# Nanobody swaps against a Sphingopyxis EexN family lipoprotein

The target was an EexN family lipoprotein from Sphingopyxis, or possibly one domain of it. The site was mostly helical, with acidic, basic and nonpolar side chains.

Target sequence: MTLAIAVTLAACGRSEPRSLQYFESHLEEARDIVAACEDDTHRGDECQNASIAVETAEAREKFKRFRGK

Starting nanobody (VHH): QVQLQESGGGLVQPGGSLRLSCSASGSLSGIFIVGWYRQALGKQRELVANIFINGVTNYIDSVKGRFTISRDNAKNMVYLQMNSLKPEDTAVYFCNARPLRLNPELRGKEYWGQGTQVTVSS

Residues are numbered sequentially along each chain, not by an antibody scheme. All structures and outcomes here are model predictions, and none was tested experimentally. Each mutant carried script-chosen swaps in the binder and was compared with the parent sequence, meaning the best design up to that point.

## N58->K

N58 sat in CDR2 of the starting binder, which had no reliable docked position. The N58->K mutant was predicted to be a worse binder than the parent sequence and was dropped. Its placement was also uncertain, so no contact explained the decline.

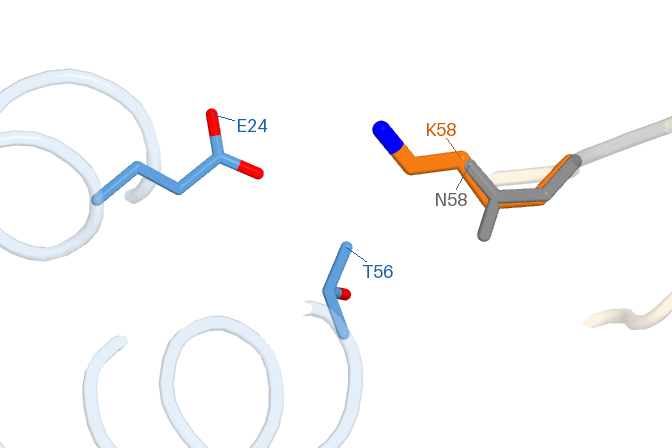
N58->K near target E24 and T56, with the old binder laid onto the new pose (old side chain gray, new orange, target residues blue). These views use one predicted model apiece and draw its polar contacts as dashes; some don't hold up in repeat predictions, and the text doesn't count them.

## L102->W

L102, in CDR3, had no dependable contacts yet. L102->W yielded a predicted binder about equivalent to the parent sequence. The larger ring did not settle the docking, and leucine stayed.

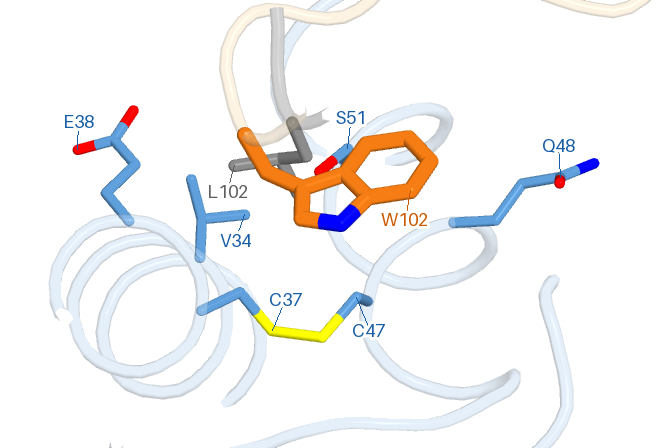
L102->W with target C37, E38, C47 and S51.

## R101->D

This swap reversed the charge of CDR3 residue R101, whose partners were undefined. The predicted interaction suffered, and arginine stayed. Repulsion from the acidic target was conceivable, but there was no trustworthy pose to show it.

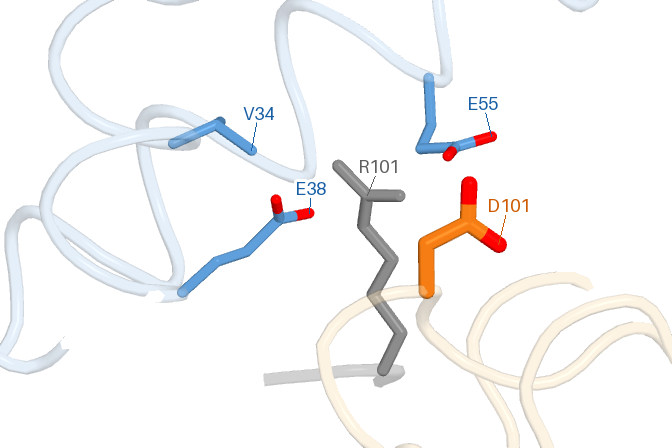
R101->D with target V34, E38 and E55.

## F52->P

F52, in CDR2, likewise had no assignable contacts. Incorporating F52->P boosted predicted affinity, and the mutant became the parent sequence. The binder now docked convincingly, although P52 only grazed target T56 and A59. Such light contact hardly explained the gain; proline may instead have favored a useful loop shape.

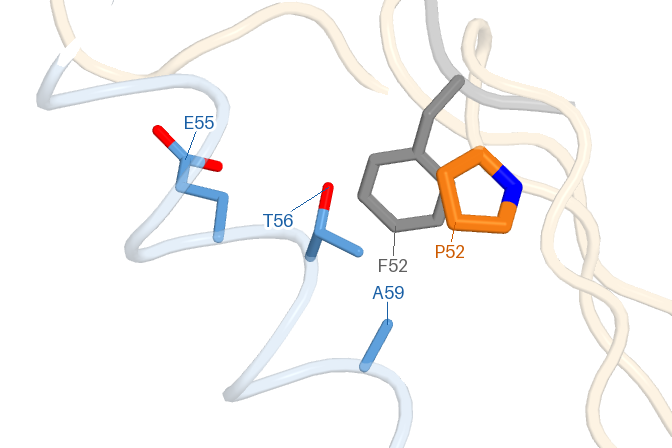
F52->P with target E55, T56 and A59.

## N50->F, L100->Y and R107->Y

N50 in CDR2 lay against target F63, and L100 in CDR3 against target S51, I52 and E55. R107, also in CDR3, had no consistent partner. The triple mutant was predicted to be a far worse binder and was discarded. Docking became unreliable. Aromatic rings may have crowded snug positions, but no single swap could be blamed.

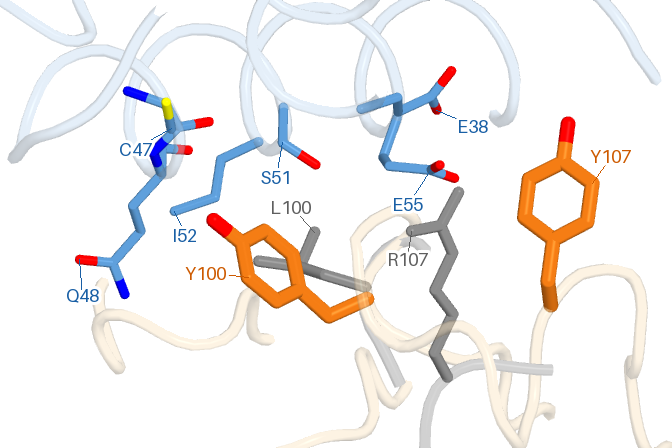
L100->Y and R107->Y with target E38, S51, I52 and E55.

## N54->F, L100->S and R107->K

N54 in CDR2 hydrogen-bonded to target T56, L100 rested on target S51, I52 and E55, and R107 lacked a stable contact. These swaps yielded a much looser predicted binder, with no dependable pose, and were dropped. Phenylalanine could not supply the side-chain hydrogen bond and serine offered little packing surface, so either may have contributed.

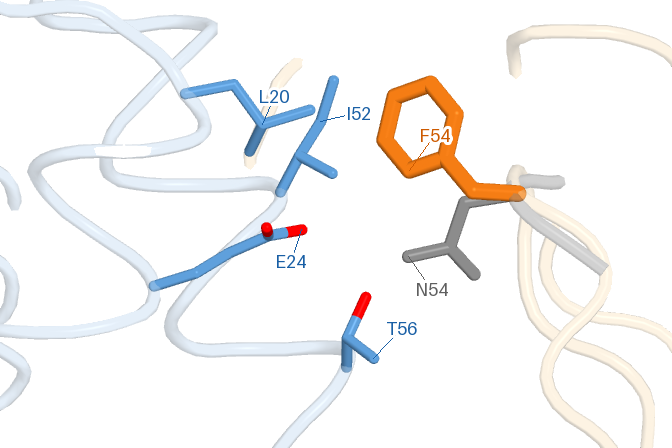
N54->F near target L20, E24, I52 and T56, with the mutant laid onto the earlier design's pose.

## L102->I

L102 packed against target C37, E38, C47 and S51. The predicted interaction was essentially unaffected by L102->I, so leucine stayed. Isoleucine reached only target C47 and S51, suggesting that this position tolerated different hydrophobic shapes.

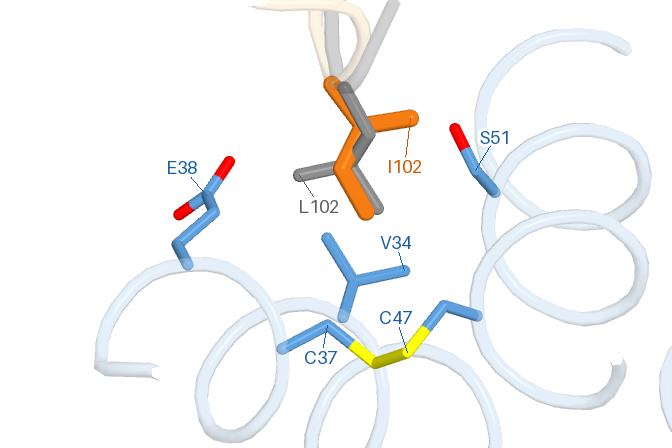
L102->I with target C37, E38, C47 and S51.

## P52->Y and N58->D

P52 brushed target T56 and A59, while N58 lay against target R60 and F63. Incorporating both swaps raised predicted affinity, and both were carried forward.

Y52 packed on target T56, A59 and R60. D58 formed a salt bridge with target R60 and still touched target F63. Binder I53 and V56 also gained contact with target I52 and R60, respectively. Better packing and charge pairing probably outweighed the losses: binder L47 on target K62, the hydrogen bond from binder N54 to target T56, and the salt bridge from binder R98 to target E55.

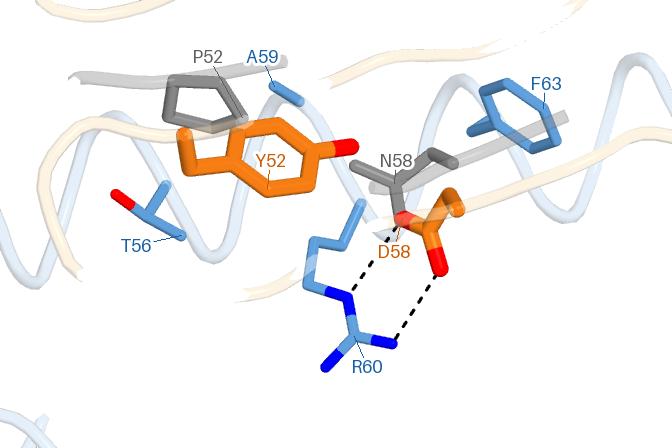
N58->D and P52->Y with target T56, A59, R60 and F63.

## D58->Y, R98->K and L102->F

D58 paired with target R60 and touched target F63. In CDR3, R98 skimmed target A59, and L102 contacted target E38, C47 and S51. The mutant was predicted to be a far worse binder and was rejected. Its docking was uncertain. Removing the D58 salt bridge was a plausible cause, though that swap was not tested alone.

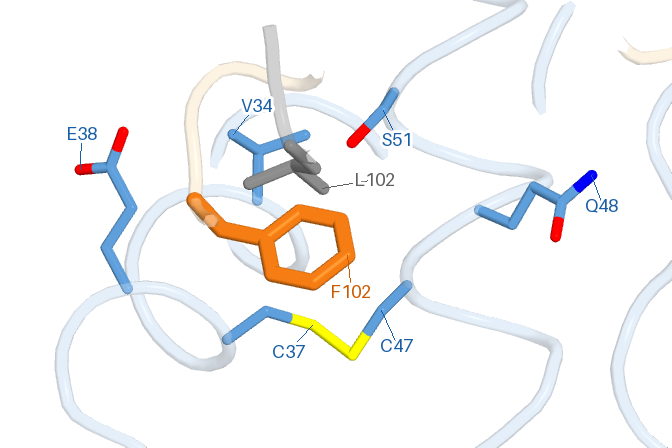
L102->F with target C37, E38, C47 and S51.

## F32->L

F32, in CDR1, leaned on target E55. F32->L yielded a tighter predicted binder, which became the parent sequence. Leucine kept that contact, while binder Y52 lost touch with target A59. The smaller side chain may have fitted more easily, but the contacts did not explain the gain.

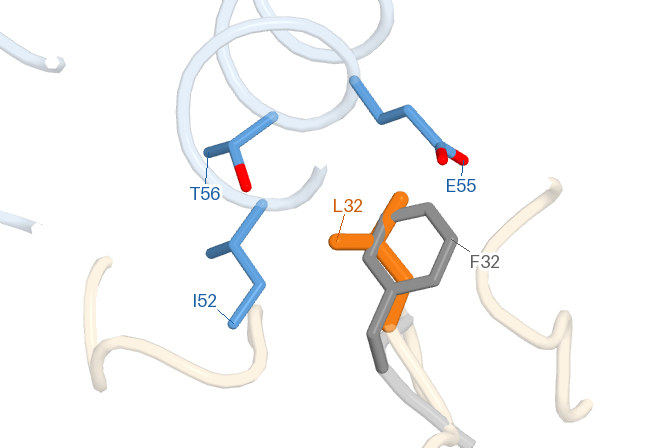
F32->L with target I52, E55 and T56.

## Y52->F

Y52 rested on target T56 and R60. The predicted interaction suffered with Y52->F, and tyrosine stayed. Phenylalanine touched target T56, A59 and R60, but binder N50 lost its packing on target F63. The hydroxyl may have helped position the ring, although no hydrogen bond from it was seen.

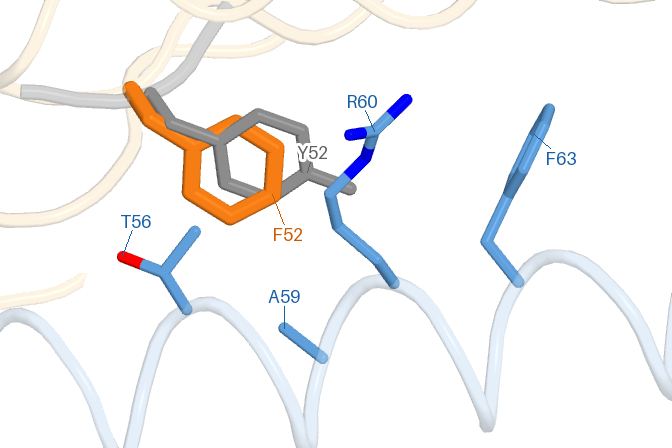
Y52->F with target T56, A59, R60 and F63.

## I33->L, V56->A and P104->R

I33 in CDR1 grazed target A59, V56 in CDR2 packed on target R60, and P104 in CDR3 had no regular partner. Incorporating these swaps boosted predicted affinity, and all were kept.

L33 and A56 retained the old contacts, and R104 formed a salt bridge with target D40. Binder L32 reached target T56 and binder Y52 regained target A59, while binder L100 left target S51. Binder T57 gained a backbone hydrogen bond to target R60, perhaps because alanine let the loop approach more closely. The swaps' separate contributions were unknown.

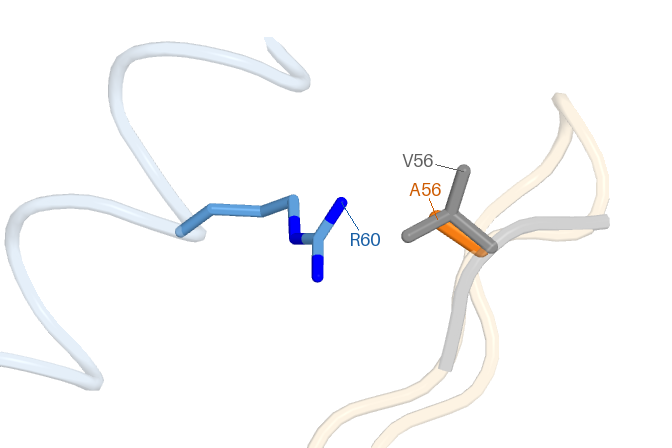
V56->A with target R60.

## Y59->F, R101->H and L102->F

Y59 in CDR2 lightly touched target F63 and R67. R101 packed on target E55, made a backbone hydrogen bond to it, and formed a salt bridge with target E58. L102 lay on target C47, Q48 and S51. The mutant was predicted to be a better binder and became the parent sequence.

F59 remained peripheral, and H101 kept only the backbone bond. F102 preserved leucine's packing and added a backbone hydrogen bond to target E55, while binder R107 gained a salt bridge with target E38. CDR3 may have seated better as a whole, though no swap could be credited alone.

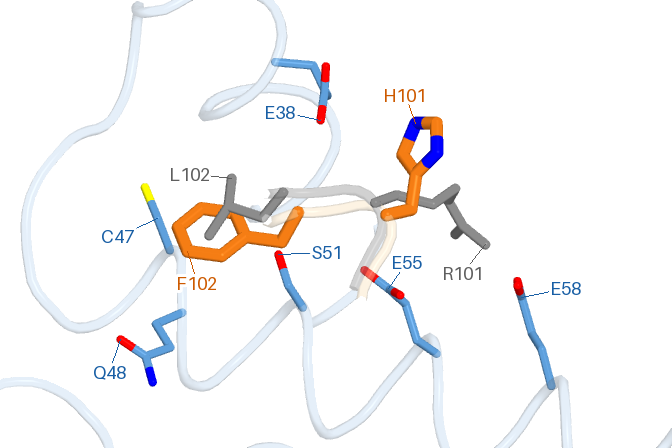
L102->F and R101->H with target C47, Q48, S51, E55 and E58.

## D58->N, L100->I and R107->S

D58 paired with target R60 and touched target F63, L100 packed on target I52 and E55, and R107 paired with target E38. The swaps yielded a far looser predicted binder and were discarded. No reliable pose remained. Removing both charges probably hurt, and isoleucine's branching may also have fitted poorly.

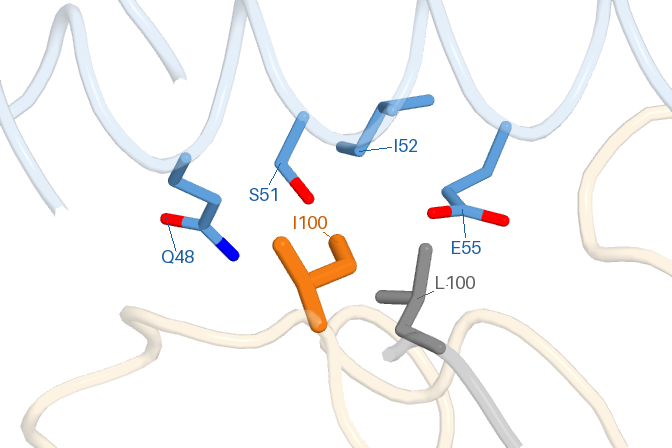
L100->I with target Q48, S51, I52 and E55.

## Y52->P and H101->R

Y52 covered target T56, A59 and R60, and H101 made a backbone hydrogen bond to target E55. The predicted interaction suffered greatly when both reverted to earlier residues, so neither swap was kept.

R101 packed on target E55 and formed salt bridges with it and target E38, but P52 touched only target T56. Binder A56 and T57 lost their hold on target R60, and binder L32 left target T56. Proline had helped the undocked starting design, but here it probably failed to supply tyrosine's packing.

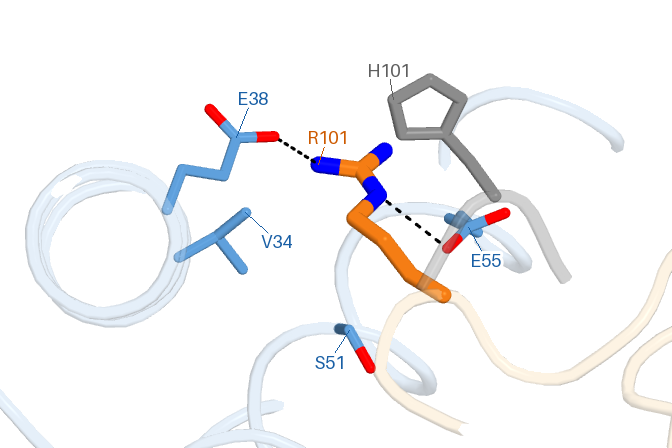
H101->R with target E38, S51 and E55.

## Y52->S

This swap alone removed the ring lying on target T56, A59 and R60. Incorporating Y52->S sharply reduced predicted affinity, and tyrosine stayed.

The binder shifted, bringing its S52 and L32 against target I52. Binder R98 gained a salt bridge, and binder H101 a hydrogen bond, with target E55. Binder L32, N50 and N54 lost their contacts with target T56, F63 and E24, respectively. Tyrosine's bulk apparently helped hold the binder in register.

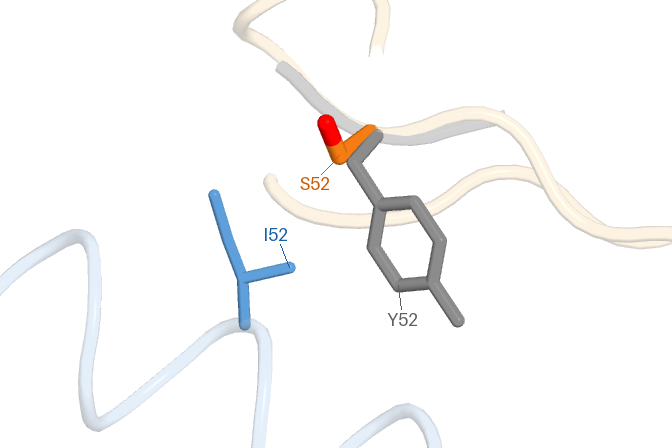
Y52->S near target I52, with the old binder laid onto the new pose.

## H101->K and F102->Y

Both old residues made backbone hydrogen bonds to target E55, and F102 packed on target C47, Q48 and S51. The mutant was predicted to be about as good a binder as the parent sequence, which was retained.

Those contacts persisted, and K101 added packing on target E55 and a salt bridge with target E58. Binder R98, however, came near the like-charged target K62, possibly offsetting any benefit.

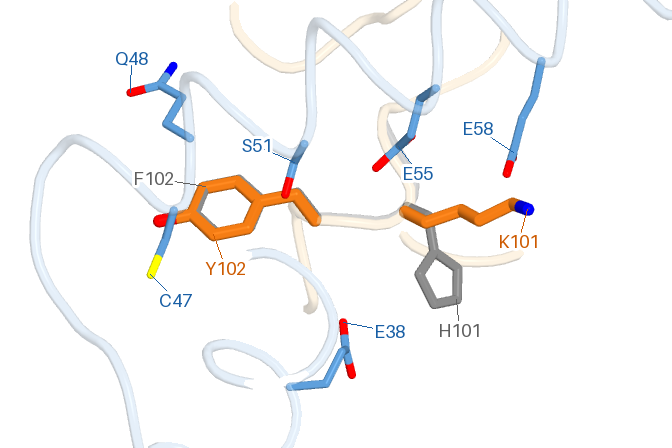
F102->Y and H101->K with target C47, Q48, S51, E55 and E58.

## The final design and what the target favored

The best design came from the Y59->F, R101->H and L102->F mutant. It also carried L32, L33, Y52, A56, D58 and R104. It was predicted to bind far better than the start, with a confidently modelled interface.

Final sequence: QVQLQESGGGLVQPGGSLRLSCSASGSLSGILLVGWYRQALGKQRELVANIYINGATDFIDSVKGRFTISRDNAKNMVYLQMNSLKPEDTAVYFCNARPLHFNRELRGKEYWGQGTQVTVSS

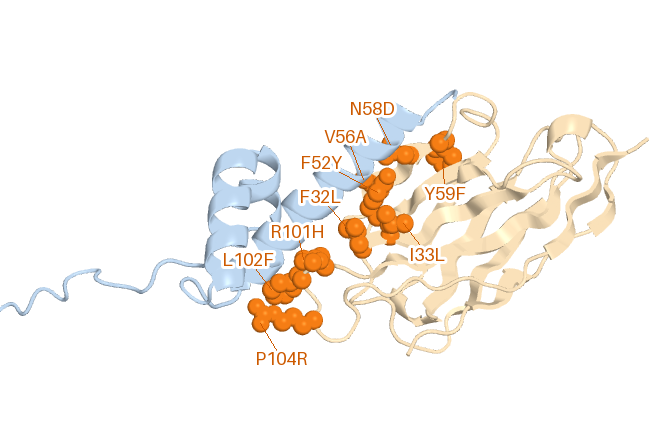
The whole final complex, with the target pale blue, the binder pale orange and side chains that differ from the start as orange spheres.

The predictions favored a CDR2 built around target R60, with tyrosine at binder position 52, aspartate at 58 and a small residue at 56 beside the T57 backbone bond. Tyrosine had the firmest support, since both phenylalanine and serine did worse as single swaps. In CDR1, leucine was preferred to phenylalanine at position 32, against target E55 and T56.

The binder's framework extended the modelled interface, with L47 and I60 on target F63 and D61 paired with target R67. These positions were never varied.

In CDR3, the predictions favored backbone hydrogen bonds from positions 101 and 102 to target E55, and a hydrophobic or aromatic residue at 102 over target C47, Q48 and S51. Binder L100 on target I52 and binder R107 paired with target E38 looked worth keeping, although they were only ever changed together, in mutants that lost reliable docking.

The predictions argued against a small residue at binder position 52, an acid at 101 and, less directly, loss of the acid at 58. Extra salt bridges did not appear to make up for lost CDR2 packing.